# A nanobody against the strands of a Pontibacter DUF4625 protein

The target was a DUF4625 domain-containing protein from Pontibacter, possibly a single domain of it. The site lay across a face of beta strands and the loops at its edges.

Target sequence: MNAMKQINRLLLVLFSLSFFACDDDDDDVVVDATPPTVLISSPAAGATFTRSDVIELRAEVRDNVGLAEVRVYITDPNITVRQLSKEGINDFLNDDREKDLDLEITLDATAPTGPYVMTVEAIDEQGNAASHYVSVFVTE

Starting nanobody (VHH) sequence: QLQLVESGGGLVQAGGSLRLSCTASGSVHLQGWFRQGPGKEREFVAYIDVDDGSPYYADSVKGRFTISRDNAKNTLYLQMNSLKSEDTAVYYCAAFSLSDFFKWVWGKGTRVTVSS

Predicted structure:
């Protein structure tokens, strides 16, 4: 197995370098590999918060086959990326094609000021991935 | 790996103007400017959402600074007008890309000095 990290997480069973070989005009891969959809509805892009506030993250995740995993990341202005606990995020029922997120993110009283990016990534049962992000501001 | 190259810093008198540039070597979703003044923590200045073009500014620079982007050149600009001594700082370009593991990437910075 090659050790190269996959920059685009669009994997069909863990092959990353086939992107260079699979960029030909073969539509069968694209047709068979419909990724999930991710749409963040809250917070609004550019919303402003202060330290110790609670950010409500709401998102809709949909797939035409079935969801395998949803991941939520928070990136702070100091280049720290934190993945939220999967508990409550990956509680799919059998054959679920939908997940609605409604998460509360509490800002630390010492949270750095500046832009925060919340990213929702969804991975379907075939290994296709999609992401959506929103940025907000934390002020003093 | 994504790289950011800044230019345009220098010495300027109060009330003057400068334009900073930052060219990204690859695709970005957010691109912006942070600054760190002498003895201060690094602070947000402005950023642009590359996908929809929306600009965002810190309150301290609204009305004086304008952020813009030339998408064909993959280059971010910060037009800084009506400069004040408190704008003296090292200005860092930063960018966020989903394909680079959901993290900010930083330039090396360009120094802006505003003299009275």
């Amino acid at each position: 197995m090659n050790a190269m990290k996959q920059i685009n997480r669009l994997l069909l069973v863990l092959f990353s370098l086939s992107f260079f070989a699979c960029d030909d005009d073969d539509d069968d891969v694209v047709v068979d590999a419909t990724p999930p959809t991710v749409l963040i509805s809250s917070p609004a892009a550019g919303a402003t918060f202060t330290r110790s506030d609670v950010i409500e993250l709401r998102a809709e995740v949909r797939d035409n086959v079935g969801l395998a995993e949803v991941r939520v990341y928070i990136t702070d202005p100091n280049i720290t990326v934190r993945q939220l606990s999967k508990e409550g995020i990956n509680d799919f029922l059998n054959d679920d094609r939908e997940k609605d997120l409604d998460l509360e993110i509490t800002l630390d009283a010492t949270a750095p000021t500046g832009p925060y990016v919340m990213t929702v990534e969804a991975i379907d049962e075939q290994g296709n991935a999609a992401s959506h992000y929103v940025s907000v501001f934390v002020t003093e | 790996q994504l790289q950011l190259v800044e230019s345009g810093g220098g010495l300027v008198q109060a009330g003057g103007s400068l334009r900073l540039s930052c060219t990204a070597s690859g695709s970005v979703h957010l691109q912006g400017w942070f600054r760190q003044g002498p003895g201060k923590e690094r602070e947000f200045v402005a950023y642009i959402d590359v996908d929809d073009g929306s600009p965002y500014y810190a309150d301290s620079v609204k009305g004086r600074f304008t952020i813009s982007r030339d998408n064909a050149k993959n280059t971010l600009y910060l037009q800084m007008n009506s400069l004040k001594s408190e704008d003296t700082a090292v200005y860092y370009c930063a960018a966020f890309s989903l394909s680079d593991f959901f993290k900010w990437v930083w330039g090396k910075g360009t120094r802006v000095t505003v003299s009275s």

All structures and outcomes were computed, not measured, with each effect judged by comparing the scores of predicted interfaces. Residues are numbered sequentially along each chain, not by an antibody scheme.

## The nanobody's long loop and its neighbours

The first mutant changed phenylalanine 102 to aspartate. The phenylalanine had rested against target Tyr73 and Thr119, with a backbone hydrogen bond to target Thr75. The mutant ranked level with the start and was not kept. The nanobody shifted, and the aspartate only grazed target Val81, suggesting that the ring was dispensable.

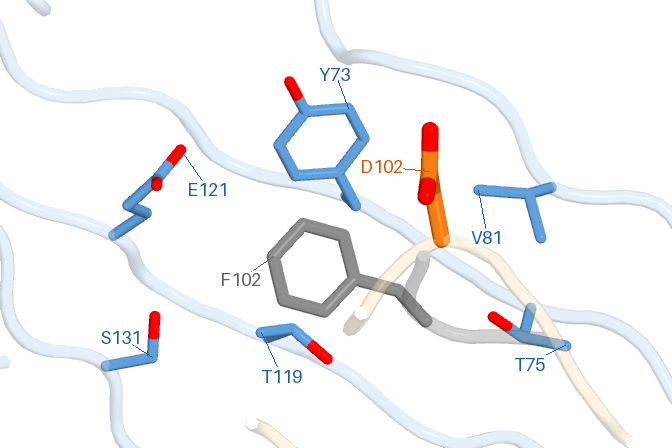
Phenylalanine 102 to aspartate near target Tyr73, Thr75 and Val81, with the old side chain gray, the new one orange and target residues blue. These views use one predicted model apiece and draw its polar contacts as dashes; the text goes by what most predictions agree on, which may be fewer bonds.

Phenylalanine 96 to asparagine replaced a ring lying on target Thr75 and Val117. This scored below the start, with no reliable placement on the target. A small polar amide probably covered those side chains poorly.

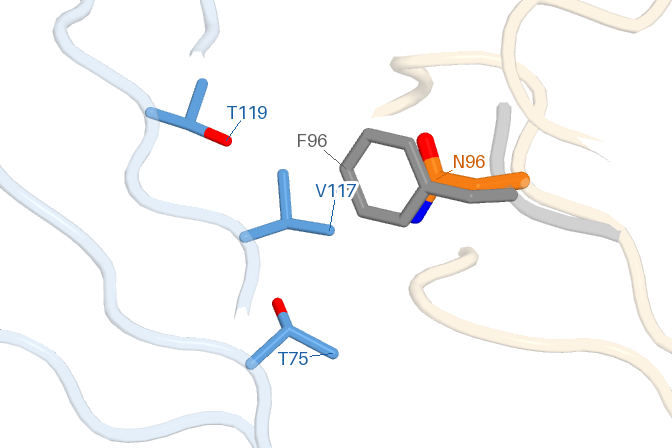
Phenylalanine 96 to asparagine, laid onto the earlier pose, with target Thr75, Val117 and Thr119.

Next came histidine 29 to tryptophan, tyrosine 47 to isoleucine and lysine 103 to valine. On the target, the histidine had touched Tyr133, the tyrosine had met Pro115 and hydrogen-bonded to Ser135, and the lysine had brushed Thr75, Ile79 and Val81. The trio ranked lower, and its pose was uncertain. Losing the tyrosine's hydroxyl may have mattered, but no substitution was isolated.

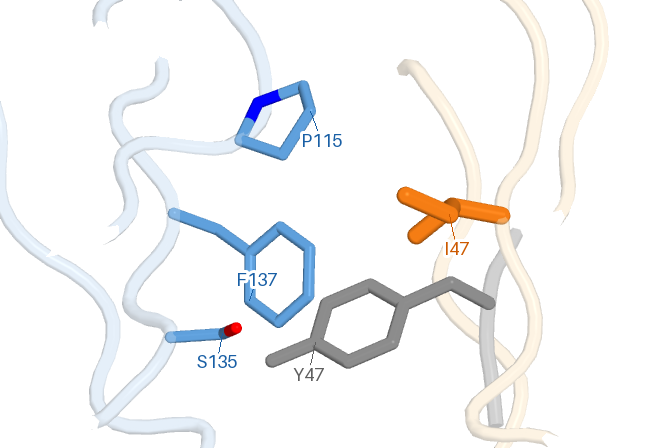
Tyrosine 47 to isoleucine, with target Pro115, Ser135 and Phe137.

Phenylalanine 102 to isoleucine again removed the ring from target Tyr73 and Thr119. It ranked higher and became the best design so far. Isoleucine kept both contacts and reached target Glu121, while nanobody Leu30 gained target Val117 and nanobody Trp104 hydrogen-bonded to target Thr75. A smaller hydrophobic side chain may have let its neighbours settle closer.

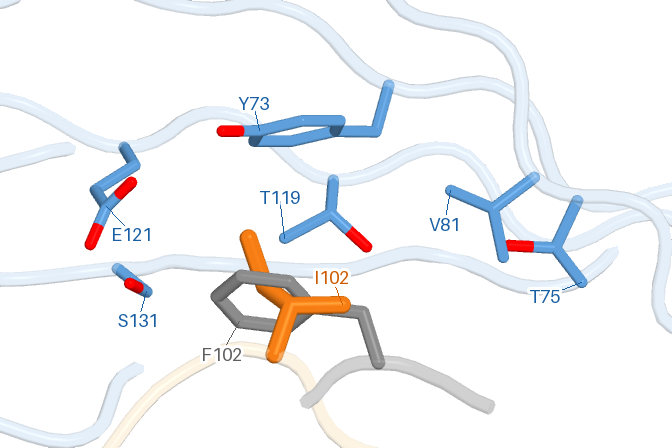
Phenylalanine 102 to isoleucine, with target Tyr73, Thr119 and Glu121.

Aspartate 100 to glycine, phenylalanine 101 to glycine and lysine 103 to arginine followed. The phenylalanine had leaned on target Arg9, the aspartate had skimmed it, and the lysine had no lasting partner. The ranking hardly moved, so none was kept. Only nanobody Gly101 grazed the target, at Glu121, and the old side chains seemed to have added little.

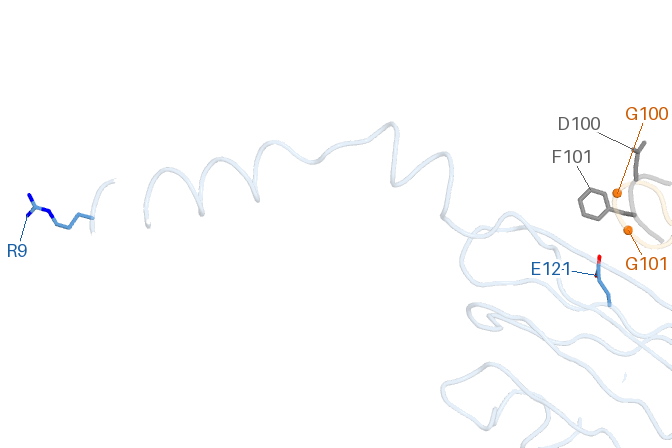
Phenylalanine 101 and aspartate 100 to glycine, with target Arg9 and Glu121.

## Around target Tyr133

One mutant combined histidine 29 to leucine, aspartate 51 to tryptophan and aspartate 100 to glutamine. On the target, the histidine had touched Ile7 and Tyr133, the first aspartate had met Lys5 and hydrogen-bonded to Tyr133, and the second had brushed Arg9. It scored far below the best design so far and could not be placed reliably. Trading a small hydrogen-bond acceptor for a bulky ring was one plausible cause.

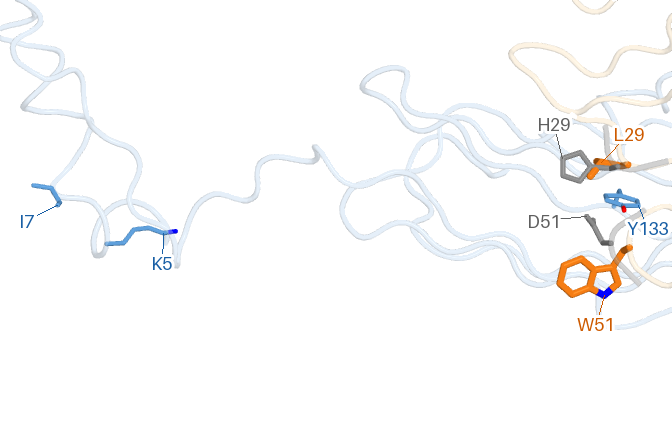
Aspartate 51 to tryptophan and histidine 29 to leucine, with target Lys5, Ile7 and Tyr133.

Histidine 29 to asparagine, alone, altered the residue touching target Ile7 and Tyr133. The result was a near tie, and histidine stayed. Asparagine still reached target Tyr133, so a smaller polar group apparently sufficed.

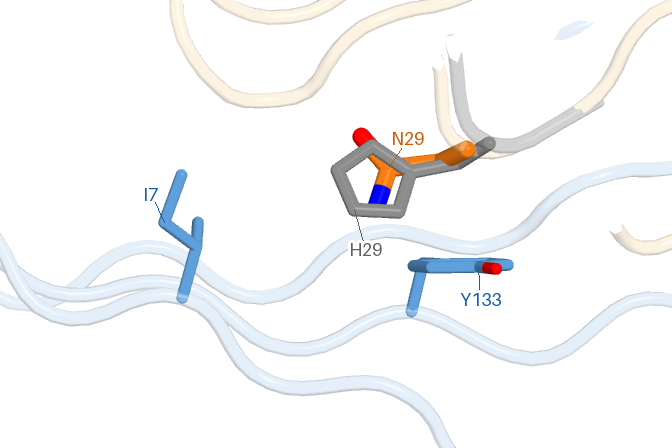
Histidine 29 to asparagine, with target Ile7 and Tyr133.

## The two edges of the site

Tryptophan 104 to leucine replaced a ring that covered target Thr75, Ile79 and Val117 and hydrogen-bonded to the threonine. This mutant ranked far lower, without a dependable pose. Leucine is hydrophobic too, so the tryptophan's breadth or its hydrogen-bond donor was probably what mattered.

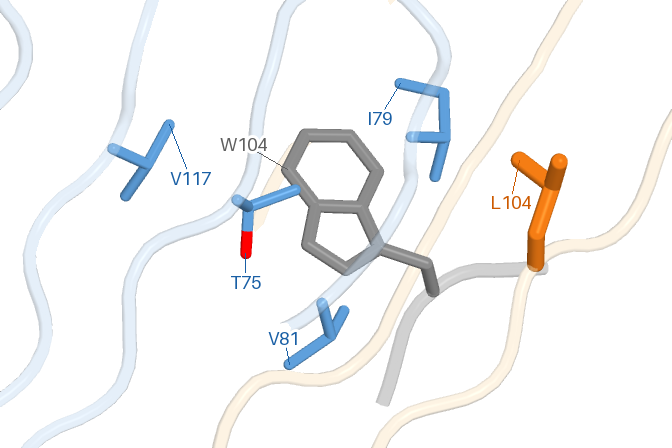
Tryptophan 104 to leucine, with target Thr75, Ile79 and Val117.

Tyrosine 56 to valine shortened a side chain resting on target Gly46 and Phe137. It scored below the best design so far. Valine kept only the phenylalanine contact, presumably lacking the reach to span both.

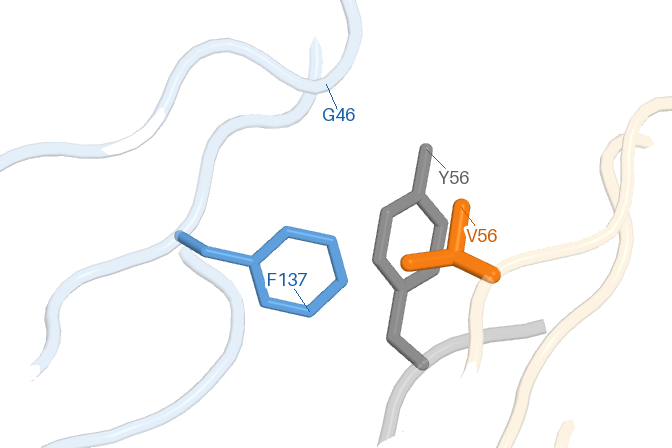
Tyrosine 56 to valine, with target Gly46 and Phe137.

Histidine 29 to asparagine returned alongside aspartate 52 to glutamate and serine 54 to leucine. Only the histidine had steady contacts, with target Ile7 and Tyr133. The combination ranked higher and was carried forward. The leucine met target Ala45, and nanobody Tyr56 hydrogen-bonded to the backbones of target Gly46 and Ser135. The asparagine, still on target Tyr133, had been neutral alone, so the gain likely involved the other substitutions, although the glutamate found no partner.

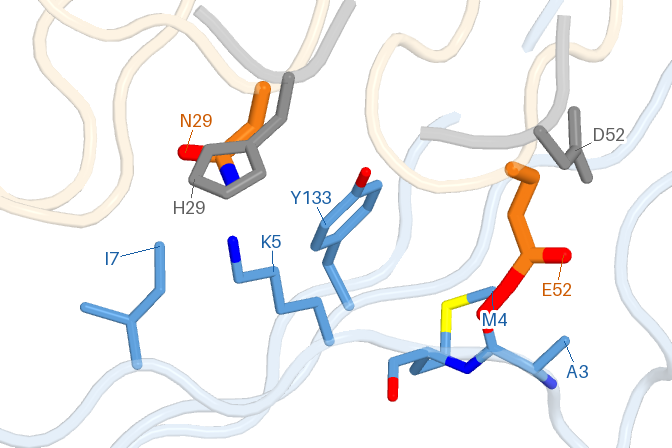
Histidine 29 to asparagine and aspartate 52 to glutamate, with target Lys5, Ile7 and Tyr133.

## The tip of the long loop

Leucine 98 to lysine, serine 99 to lysine and phenylalanine 101 to methionine came together. On the target, the leucine had touched Ile7, Ser131 and Tyr133, the serine had made a backbone hydrogen bond to Arg9, and the phenylalanine had met Glu121. The mutant ranked lower. In a shifted pose, the methionine lay on target Ser131 and Tyr133, with a backbone hydrogen bond to target Thr119, while neither lysine held a contact. A charge probably suited the leucine's patch poorly.

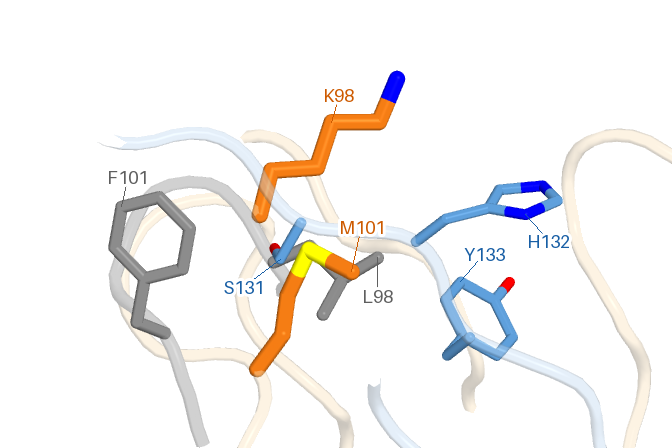
Phenylalanine 101 to methionine and leucine 98 to lysine, with the old binder laid onto the new pose near target Ser131, His132 and Tyr133.

Phenylalanine 101 to proline took the aromatic ring away from target Glu121. It scored below the best design so far. Proline made no lasting contact, and the nanobody lost interactions with target Lys5, Ala45 and Gly46, perhaps because a stiffer loop changed its seating.

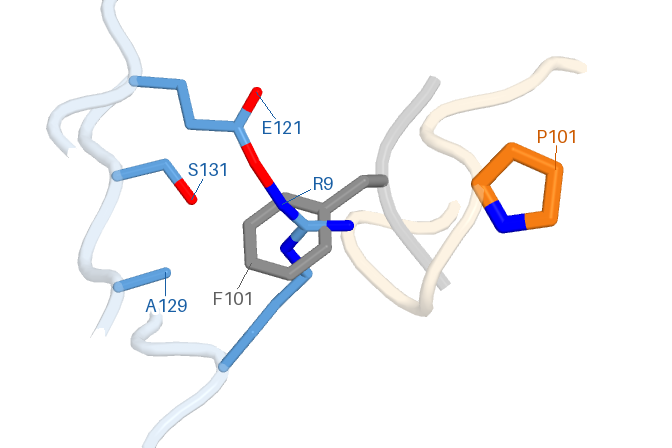
Phenylalanine 101 to proline, with target Arg9, Glu121 and Ser131.

Phenylalanine 101 to glycine removed the same ring from target Glu121. This ranked about the same and was not adopted. Glycine had no steady contact either, implying that proline's cost came from backbone restraint more than from the missing ring.

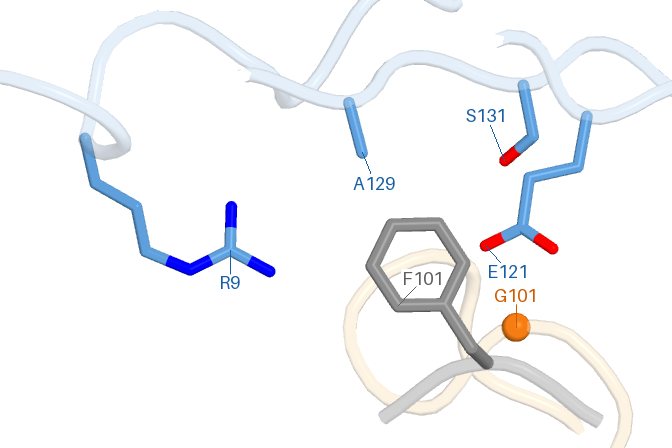
Phenylalanine 101 to glycine, with target Arg9, Glu121 and Ser131.

Another mutant changed glutamate 52 to serine, isoleucine 102 to tyrosine and lysine 103 to tyrosine. Only the isoleucine had engaged the target, at Tyr73 and Val81. The set ranked lower. Nanobody Tyr102 touched and hydrogen-bonded to target Tyr73 but lost target Val81, which nanobody Tyr103 merely skimmed. As with phenylalanine, a ring at 102 may have fitted less well than isoleucine, though the other substitutions could have contributed.

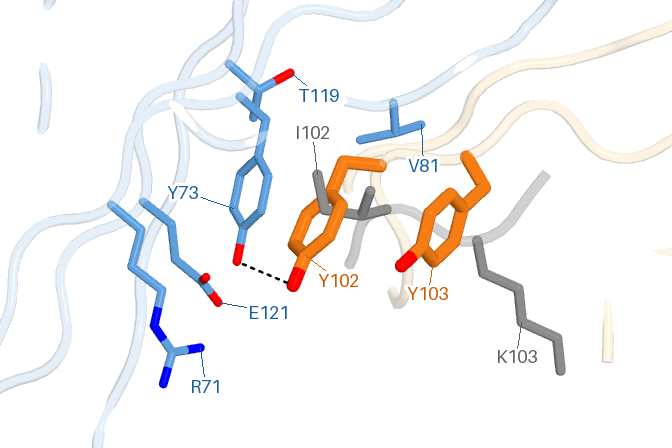
Isoleucine 102 and lysine 103 to tyrosine, with target Arg71, Tyr73 and Val81.

## Across the target's central strands

Asparagine 29 to serine, leucine 30 to lysine and serine 99 to alanine were tried together. The asparagine had touched target Tyr133, the leucine had covered target Val117 and Tyr133, and the serine had its backbone bond to target Arg9. This scored far below the best design so far, with no trustworthy pose. Placing a charge against valine and an aromatic ring was a likely but unproven cause.

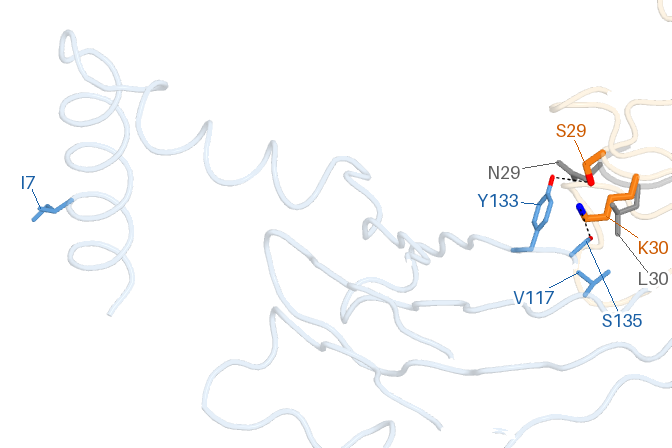
Leucine 30 to lysine and asparagine 29 to serine, with target Val117 and Tyr133.

Glycine 53 to serine and serine 97 to asparagine then accompanied phenylalanine 101 to proline. Only the phenylalanine had a steady partner, target Glu121. The mutant ranked higher, and all three were kept. Proline grazed target Tyr73, Thr119, Glu121 and Ser131, while nanobody Asp51 packed against target Tyr133 and nanobody Leu98 reached target His132. Proline alone had hurt, so its effect seemed to depend on its companions. Neither held a target contact, leaving their role unexplained.

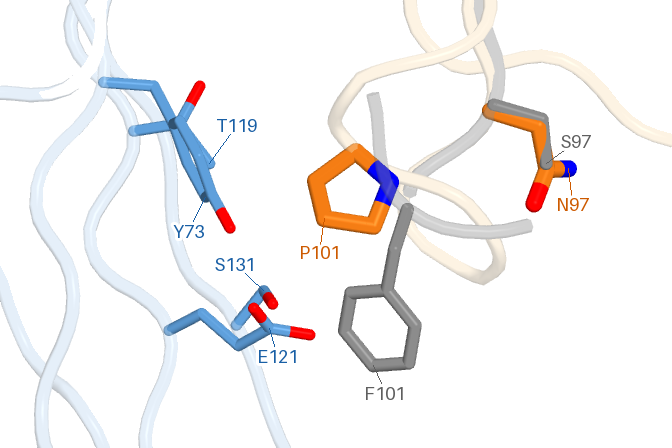
Phenylalanine 101 to proline and serine 97 to asparagine, with the old binder laid onto the new pose near target Tyr73, Thr119, Glu121 and Ser131.

Leucine 30 to valine trimmed the side chain on target Val117 and Tyr133. It scored above the best design so far and was kept. Valine touched only target Tyr133, but nanobody Tyr47 spread onto target Val117, Ser135 and Phe137, even as nanobody Tyr56 lost its hydrogen bonds to the target backbone. A smaller, still hydrophobic residue may have made room for nanobody Tyr47.

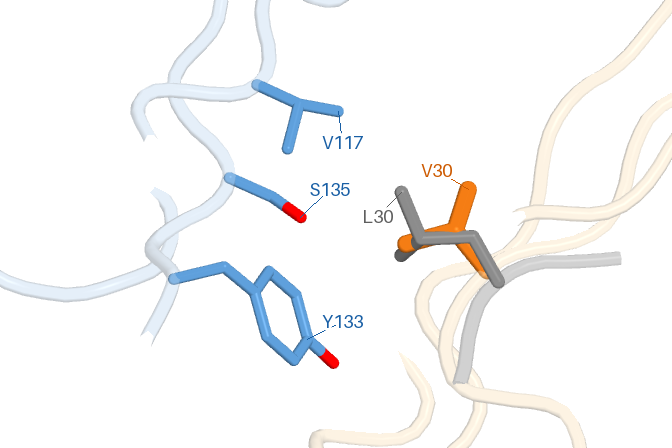
Leucine 30 to valine, with target Val117, Tyr133 and Ser135.

## The whole interface

That mutant was the overall best, ranking far higher than the start with a confidently predicted interface. It carried the new residues Asn29, Val30, Glu52, Ser53, Leu54, Asn97, Pro101 and Ile102.

Final nanobody sequence: QLQLVESGGGLVQAGGSLRLSCTASGSVNVQGWFRQGPGKEREFVAYIDVDESLPYYADSVKGRFTISRDNAKNTLYLQMNSLKSEDTAVYYCAAFNLSDPIKWVWGKGTRVTVSS

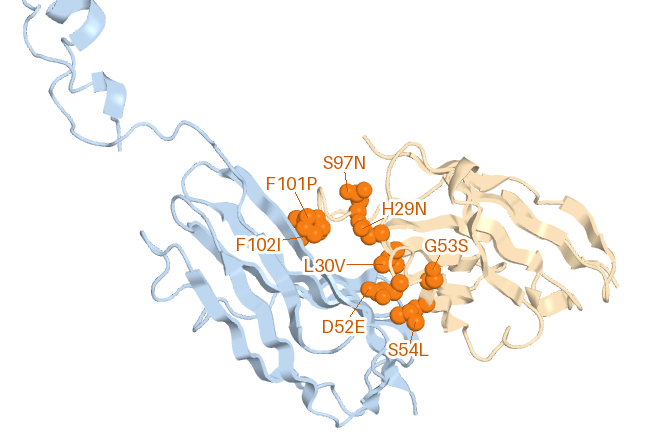
The final complex, with the target pale blue, the nanobody pale orange and side chains that differ from the start as orange spheres.

The predictions favored a binder that surrounded target Tyr133, using a compact polar residue at 29, hydrophobic ones at 30 and 98, and hydrogen-bonding aspartates at 49 and 51. Aromatic side chains covered much of the rest: nanobody Tyr47 and Tyr56 lay on target Pro115 and Phe137, nanobody Phe96 on target Val117, and nanobody Trp104 on target Thr75, Ile79 and Val117.

At nanobody positions 30 and 102, the predictions preferred the smaller branched side chains valine and isoleucine, and they favored proline at 101 only alongside the substitutions at 53 and 97. They disfavored the smaller replacements tried for the rings at 56, 96 and especially 104. Less certainly, because the evidence came from combined mutants, they also argued against lysine at 30 or 98 and a bulky residue at 51.